User: The target is a bacterial BrnT family toxin.

Target sequence: MEFFKEPLEFEWDAGNREKNFLKHRVSTTECEEVFFDPHKRMIREVLFPAGGRRERRHVLIGRTSEKRVLYVVFTMRTGRIRVISARDLSRRERGLSA

Starting binder: MLAEIRRRLEKARAFTEQNIYLYQDVVDELEDDIKNGNDSEQVKKDLEEYRRKLERAKRTYRIIERLLKIIKRLQ

Model: All structures and outcomes here are computed predictions of the binding interface, not measurements.

User: The first round changes the binder's asparagine 19 to lysine. Asn19 hydrogen-bonds to the target's Arg44.

Model: The substitution is predicted to be harmless, and the starting design remains the template. The lysine finds no lasting partner, but the binder's Gln18 now bonds to Arg44, perhaps compensating.

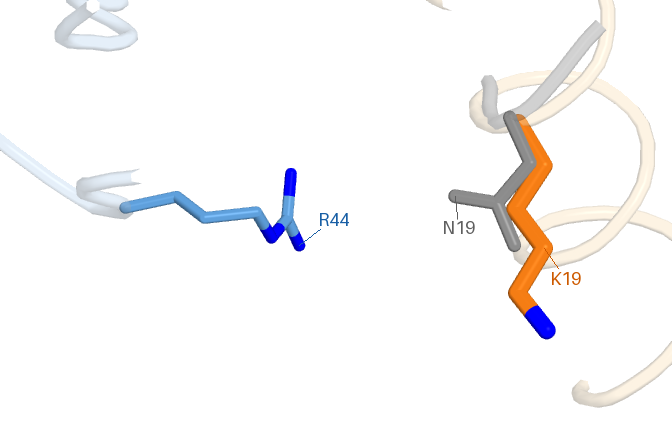
Asparagine 19 to lysine near the target's Arg44, with the old side chain gray, the new one orange and the target blue. In every panel, a dashed line is a polar contact in that particular model; a bond that most other predictions lack is treated as absent in the text.

User: What about glutamate 29 to aspartate? Glu29 forms a salt bridge with the target's Arg57.

Model: Predicted affinity increases, so this becomes the template. Asp29 keeps Arg57 and also pairs with the target's Lys19. The shorter side chain probably holds its negative charge where both can reach it.

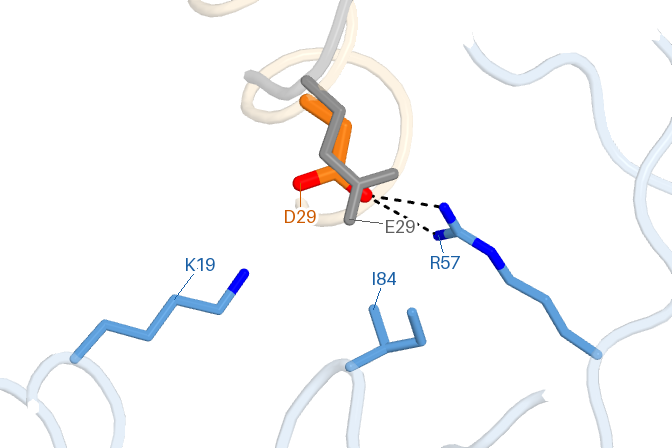
Glutamate 29 to aspartate, with the target's Lys19, Arg57 and Ile84.

User: Next come glutamate 17 to glycine and tyrosine 50 to phenylalanine, together. Glu17 grazes the target's Ser90, Arg92 and Glu93, while Tyr50 rests against its Phe48 and Pro49.

Model: The pair scores above the template and is carried forward. Gly17 makes no stable contact, Phe50 keeps the tyrosine's packing, and the binder's Tyr21 gains the target's Tyr71 and Val73. Shedding a hydroxyl may suit the nonpolar Phe48 patch, but either substitution could be responsible.

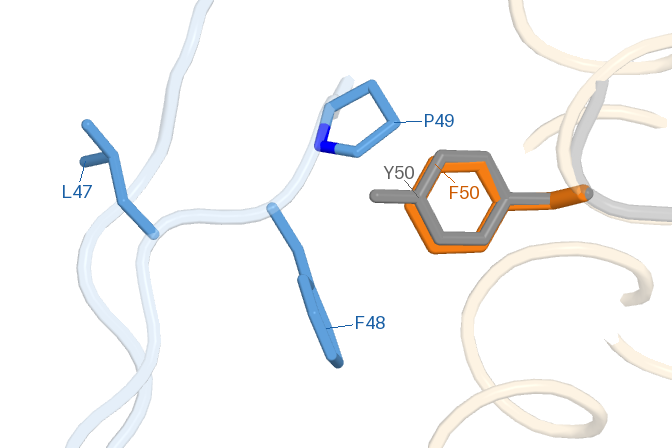
Tyrosine 50 to phenylalanine, with the target's Leu47, Phe48 and Pro49.

User: And aspartate 46 to alanine, in the second helix? Asp46 lies against the target's Pro49.

Model: This is predicted to be harmful and is dropped. Alanine still touches Pro49, but the binder's Gln42 loses the target's Gly52, and its Asp25 loses Ile84. A larger, polar side chain may help seat this helix beside the target's loop.

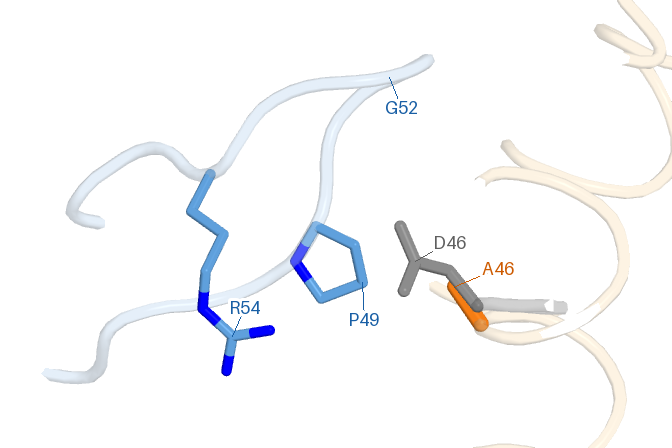
Aspartate 46 to alanine, with the target's Pro49, Gly52 and Arg54.

User: How does glutamine 18 to asparagine fare? Gln18 packs against the target's Tyr71 and hydrogen-bonds to it.

Model: It scores below the template. Asn18 keeps Tyr71 and adds the target's Arg44 and Leu96, yet the binder's Tyr21 loses its bond to the backbone of the target's Ala86. The shorter amide may pull the helix into a less favorable position.

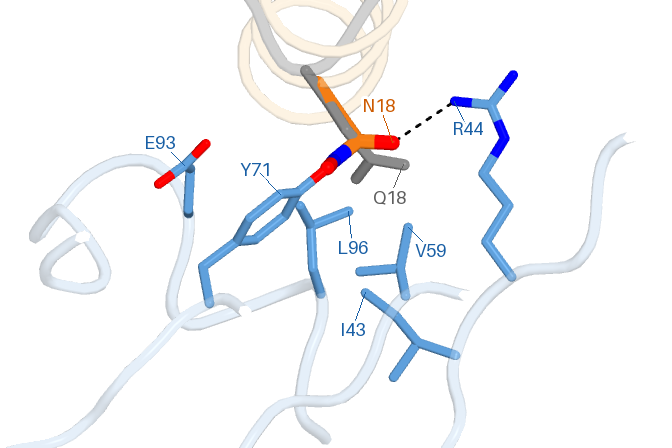
Glutamine 18 to asparagine, with the target's Arg44, Tyr71, Glu93 and Leu96.

User: Now valine 26 to isoleucine. Val26 sits against the target's Phe48 and Pro49.

Model: Predicted affinity decreases sharply, so valine stays. Ile26 touches the same residues, but the binder's Tyr21 loses its packing with the target's Val73 and Ser85 and its bond to Ala86. The site is probably so snug that one extra carbon displaces the helix.

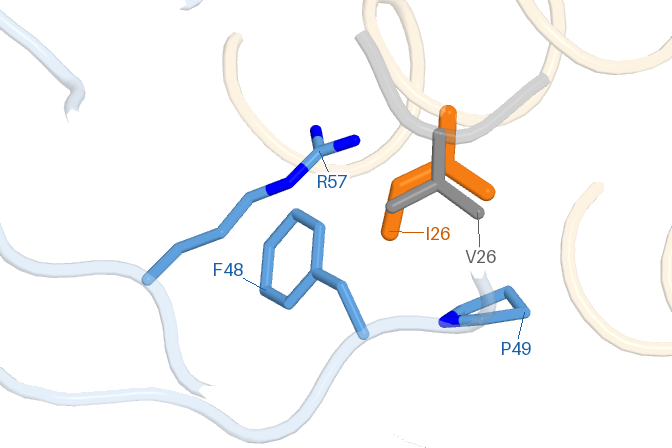
Valine 26 to isoleucine, with the target's Phe48, Pro49 and Arg57.

User: This round combines glutamine 18 to tryptophan with aspartate 25 to threonine. Gln18 contacts the target's Tyr71, while Asp25 packs against its Ile84 and hydrogen-bonds to its Ser85.

Model: By the model, this variant is far less likely to bind, and neither substitution is kept. Trp18 spreads over the target's Ile43, Ile61, Tyr71 and Glu93, and Thr25 bonds to Arg57 instead of Ser85. The binder's Leu22 and Tyr23 leave the target's Phe48, suggesting a shifted helix, though the blame cannot be divided.

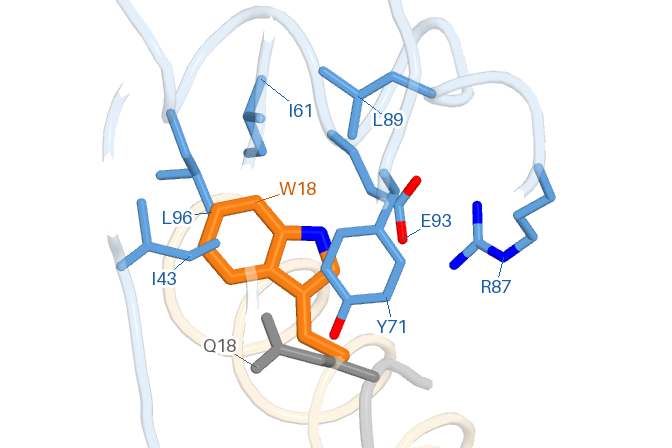
Glutamine 18 to tryptophan, with the target's Ile43, Ile61, Tyr71 and Glu93.

User: What of arginine 13 to glutamine? Arg13 leans on the target's Arg92, bringing two positive charges together.

Model: It is predicted to be tolerated, without gain, so the template stands. Gln13 hydrogen-bonds to Arg92, but the binder's Tyr61 and Glu65 lose their links to that arginine, which may cancel any relief from repulsion.

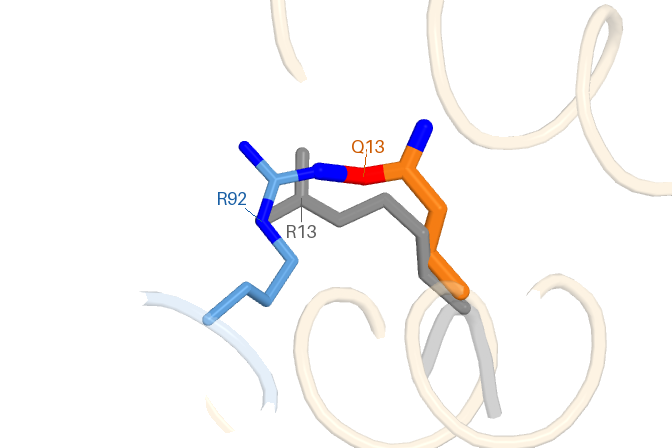
Arginine 13 to glutamine, with the target's Arg92.

User: Take aspartate 28 to phenylalanine with phenylalanine 50 to asparagine. Asp28 pairs with the target's Lys23, and Phe50 covers its Phe48 and Pro49.

Model: Together they score far below the template and are discarded. Phe28 has no steady partner, and Asn50 only brushes the patch. Losing the salt bridge, the aromatic packing or both could explain it.

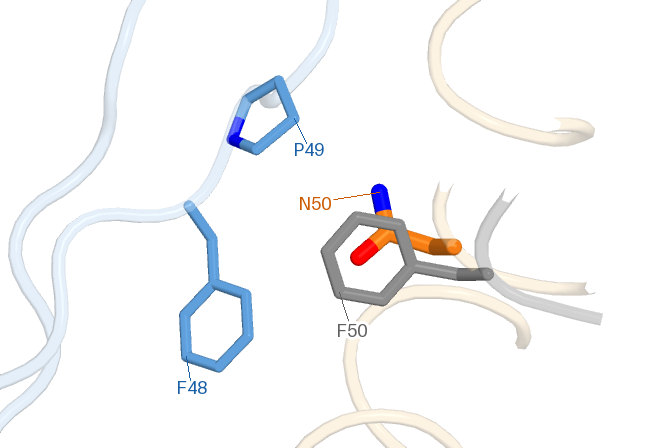
Phenylalanine 50 to asparagine, with the target's Phe48 and Pro49.

User: And valine 26 to glutamate with glutamate 49 to glutamine? Val26 packs against the target's Phe48 and Pro49, while Glu49 hardly reaches its Arg54.

Model: The combination is predicted to be very damaging, leaving the template unchanged. Glu26 keeps Phe48 and pairs with the target's Arg57 but gives up Pro49, which Gln49 merely skims. A longer, charged residue probably fits poorly at 26, although this round does not isolate it.

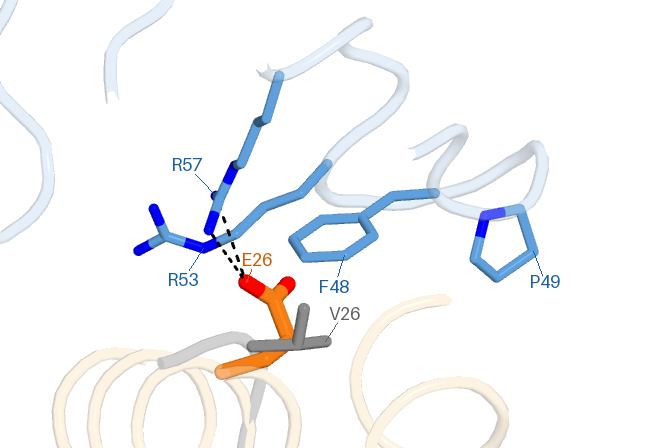
Valine 26 to glutamate, with the target's Phe48, Pro49 and Arg57.

User: Try asparagine 19 to glutamate, at the hydrogen bond to the target's Arg44.

Model: Predicted affinity is essentially unchanged, and Asn19 stays. Glu19 forms a salt bridge with Arg44. Since either charge is tolerated here, the position probably contributes little.

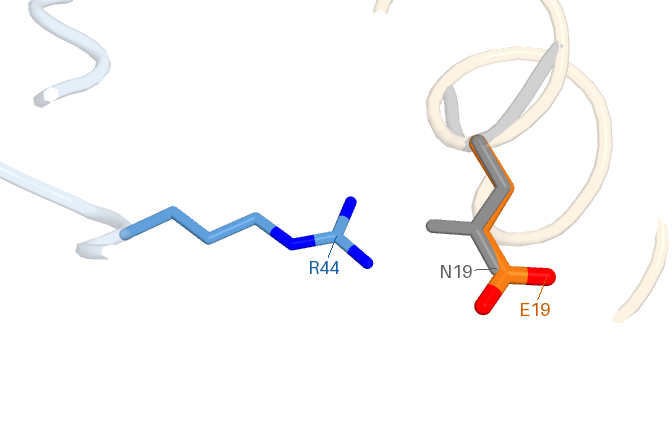
Asparagine 19 to glutamate, with the target's Arg44.

User: What happens with tyrosine 21 to aspartate? Tyr21 packs against the target's Tyr71, Val73, Ser85 and Arg87, and hydrogen-bonds to Ser85 and the Ala86 backbone.

Model: The variant scores far below the template. Asp21 forms salt bridges with the target's Arg87 and Arg92 but sits near its negative Glu93. Charge pairing apparently cannot replace the ring's packing and hydrogen bonds.

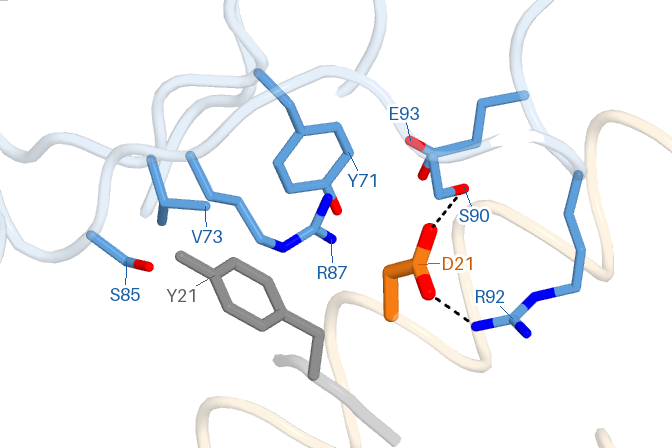
Tyrosine 21 to aspartate, with the target's Tyr71, Val73, Ser85, Arg87, Arg92 and Glu93.

User: Consider aspartate 25 to serine. Asp25 meets the target's Ile84 and bonds to its Ser85.

Model: Predicted affinity decreases, so aspartate is retained. Ser25 only grazes the target's Arg57 and Ile84, and the binder's Tyr21 loses part of its hold nearby. Serine is probably too short to bond to Ser85.

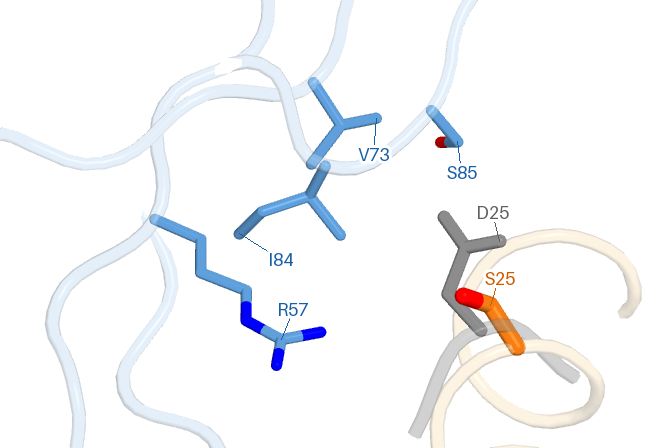
Aspartate 25 to serine, with the target's Arg57, Val73, Ile84 and Ser85.

User: How about tyrosine 21 to methionine, replacing the ring that lies against the target's Tyr71, Val73, Ser85 and Arg87?

Model: The model finds this far less likely to bind, and Tyr21 stays. No reliable pose emerges, so new contacts cannot be described. Together with the aspartate result, this suggests that the site needs tyrosine's flat ring and hydroxyl.

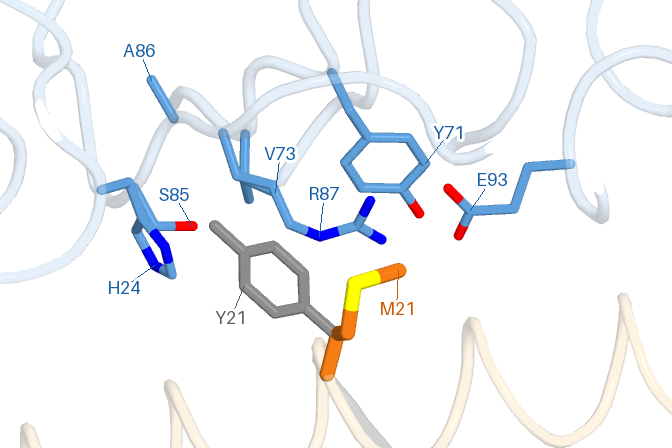
Tyrosine 21 to methionine, laid onto the template's pose, with the target's Tyr71, Val73, Ser85, Ala86 and Arg87.

User: Now alanine 14 to valine. Ala14 touches the target's Leu96.

Model: This is predicted to be advantageous and becomes the template. Val14 packs against the target's Arg92, Glu93 and Leu96. The binder's Lys11 also meets Leu96, and its Gln18 moves its hydrogen bond from Tyr71 to Glu93. Valine likely fills spare room along this target helix.

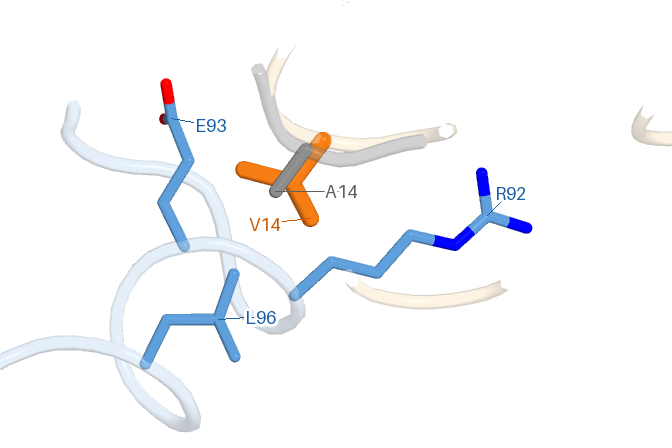
Alanine 14 to valine, with the target's Arg92, Glu93 and Leu96.

User: And aspartate 46 to asparagine, against the target's Pro49?

Model: It scores level with the template, which keeps Asp46. Asn46 preserves the packing and bonds to the backbone of the target's Gly51. Given the alanine result, size and polarity seem to matter more here than charge.

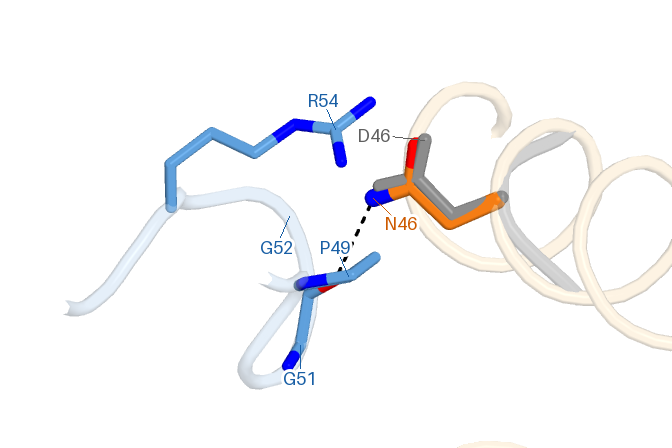
Aspartate 46 to asparagine, with the target's Pro49, Gly51, Gly52 and Arg54.

User: What about phenylalanine 15 to leucine? Phe15 rests on the target's Arg44.

Model: The substitution is predicted to be harmless but is not adopted. Leu15 makes no lasting contact, so the ring's packing is probably dispensable.

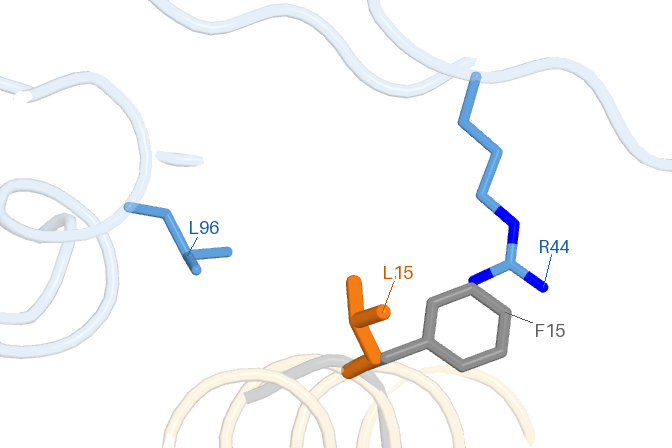
Phenylalanine 15 to leucine, with the target's Arg44 and Leu96.

User: This round pairs aspartate 25 to asparagine with lysine 45 to arginine. Asp25 contacts the target's Ile84 and Ser85, while Lys45 has no steady partner.

Model: Predicted affinity holds about even, and the template stands. Asn25 keeps both the packing and the hydrogen bond, while Arg45 stays uninvolved. Position 25 appears to need aspartate's shape and hydrogen bonding more than its charge.

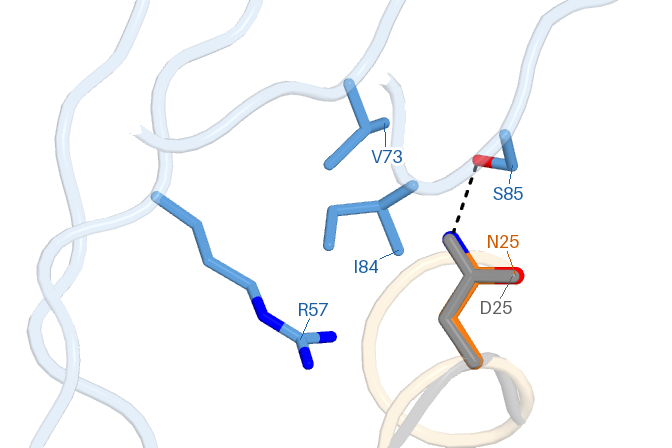
Aspartate 25 to asparagine, with the target's Arg57, Val73, Ile84 and Ser85.

User: Which design comes out best?

Model: It carries glutamate 29 to aspartate, glutamate 17 to glycine, tyrosine 50 to phenylalanine and alanine 14 to valine. It scores far above the start, with a confidently predicted interface.

Final binder: MLAEIRRRLEKARVFTGQNIYLYQDVVDDLEDDIKNGNDSEQVKKDLEEFRRKLERAKRTYRIIERLLKIIKRLQ

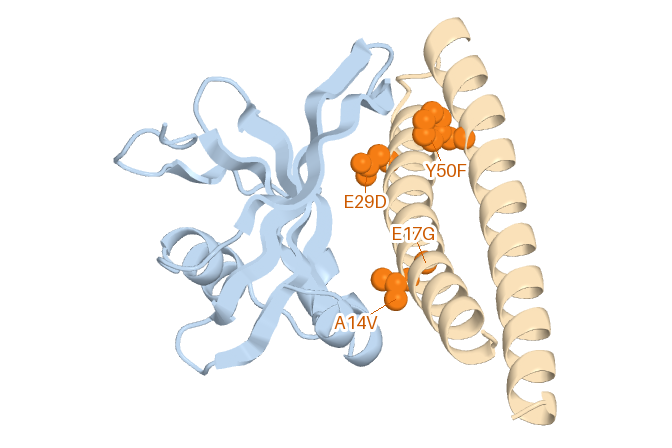
The whole final complex, with the target pale blue, the binder pale orange and side chains that differ from the start as orange spheres.

User: What does this target want from a binder?

Model: The predictions favor an interface carried mainly by the first helix, with tyrosine at 21 against the target's Tyr71, Val73, Ser85 and Arg87. The target's Phe48 and Pro49 suit a compact valine at 26 and probably an aromatic ring at 50, while its helix around Leu96 prefers valine to alanine at 14.

Among the binder's polar positions, they favor aspartate at 29 for the target's Lys19 and Arg57, glutamine at 18, and aspartate or asparagine at 25 and 46. Positions 13, 15 and 19 look more permissive.

They argue against replacing Tyr21, enlarging Val26 or shortening the side chains at 18, 25 and 46. New salt bridges or extra contacts are not expected to pay off when they cost the packing around Tyr21 and the target's Phe48.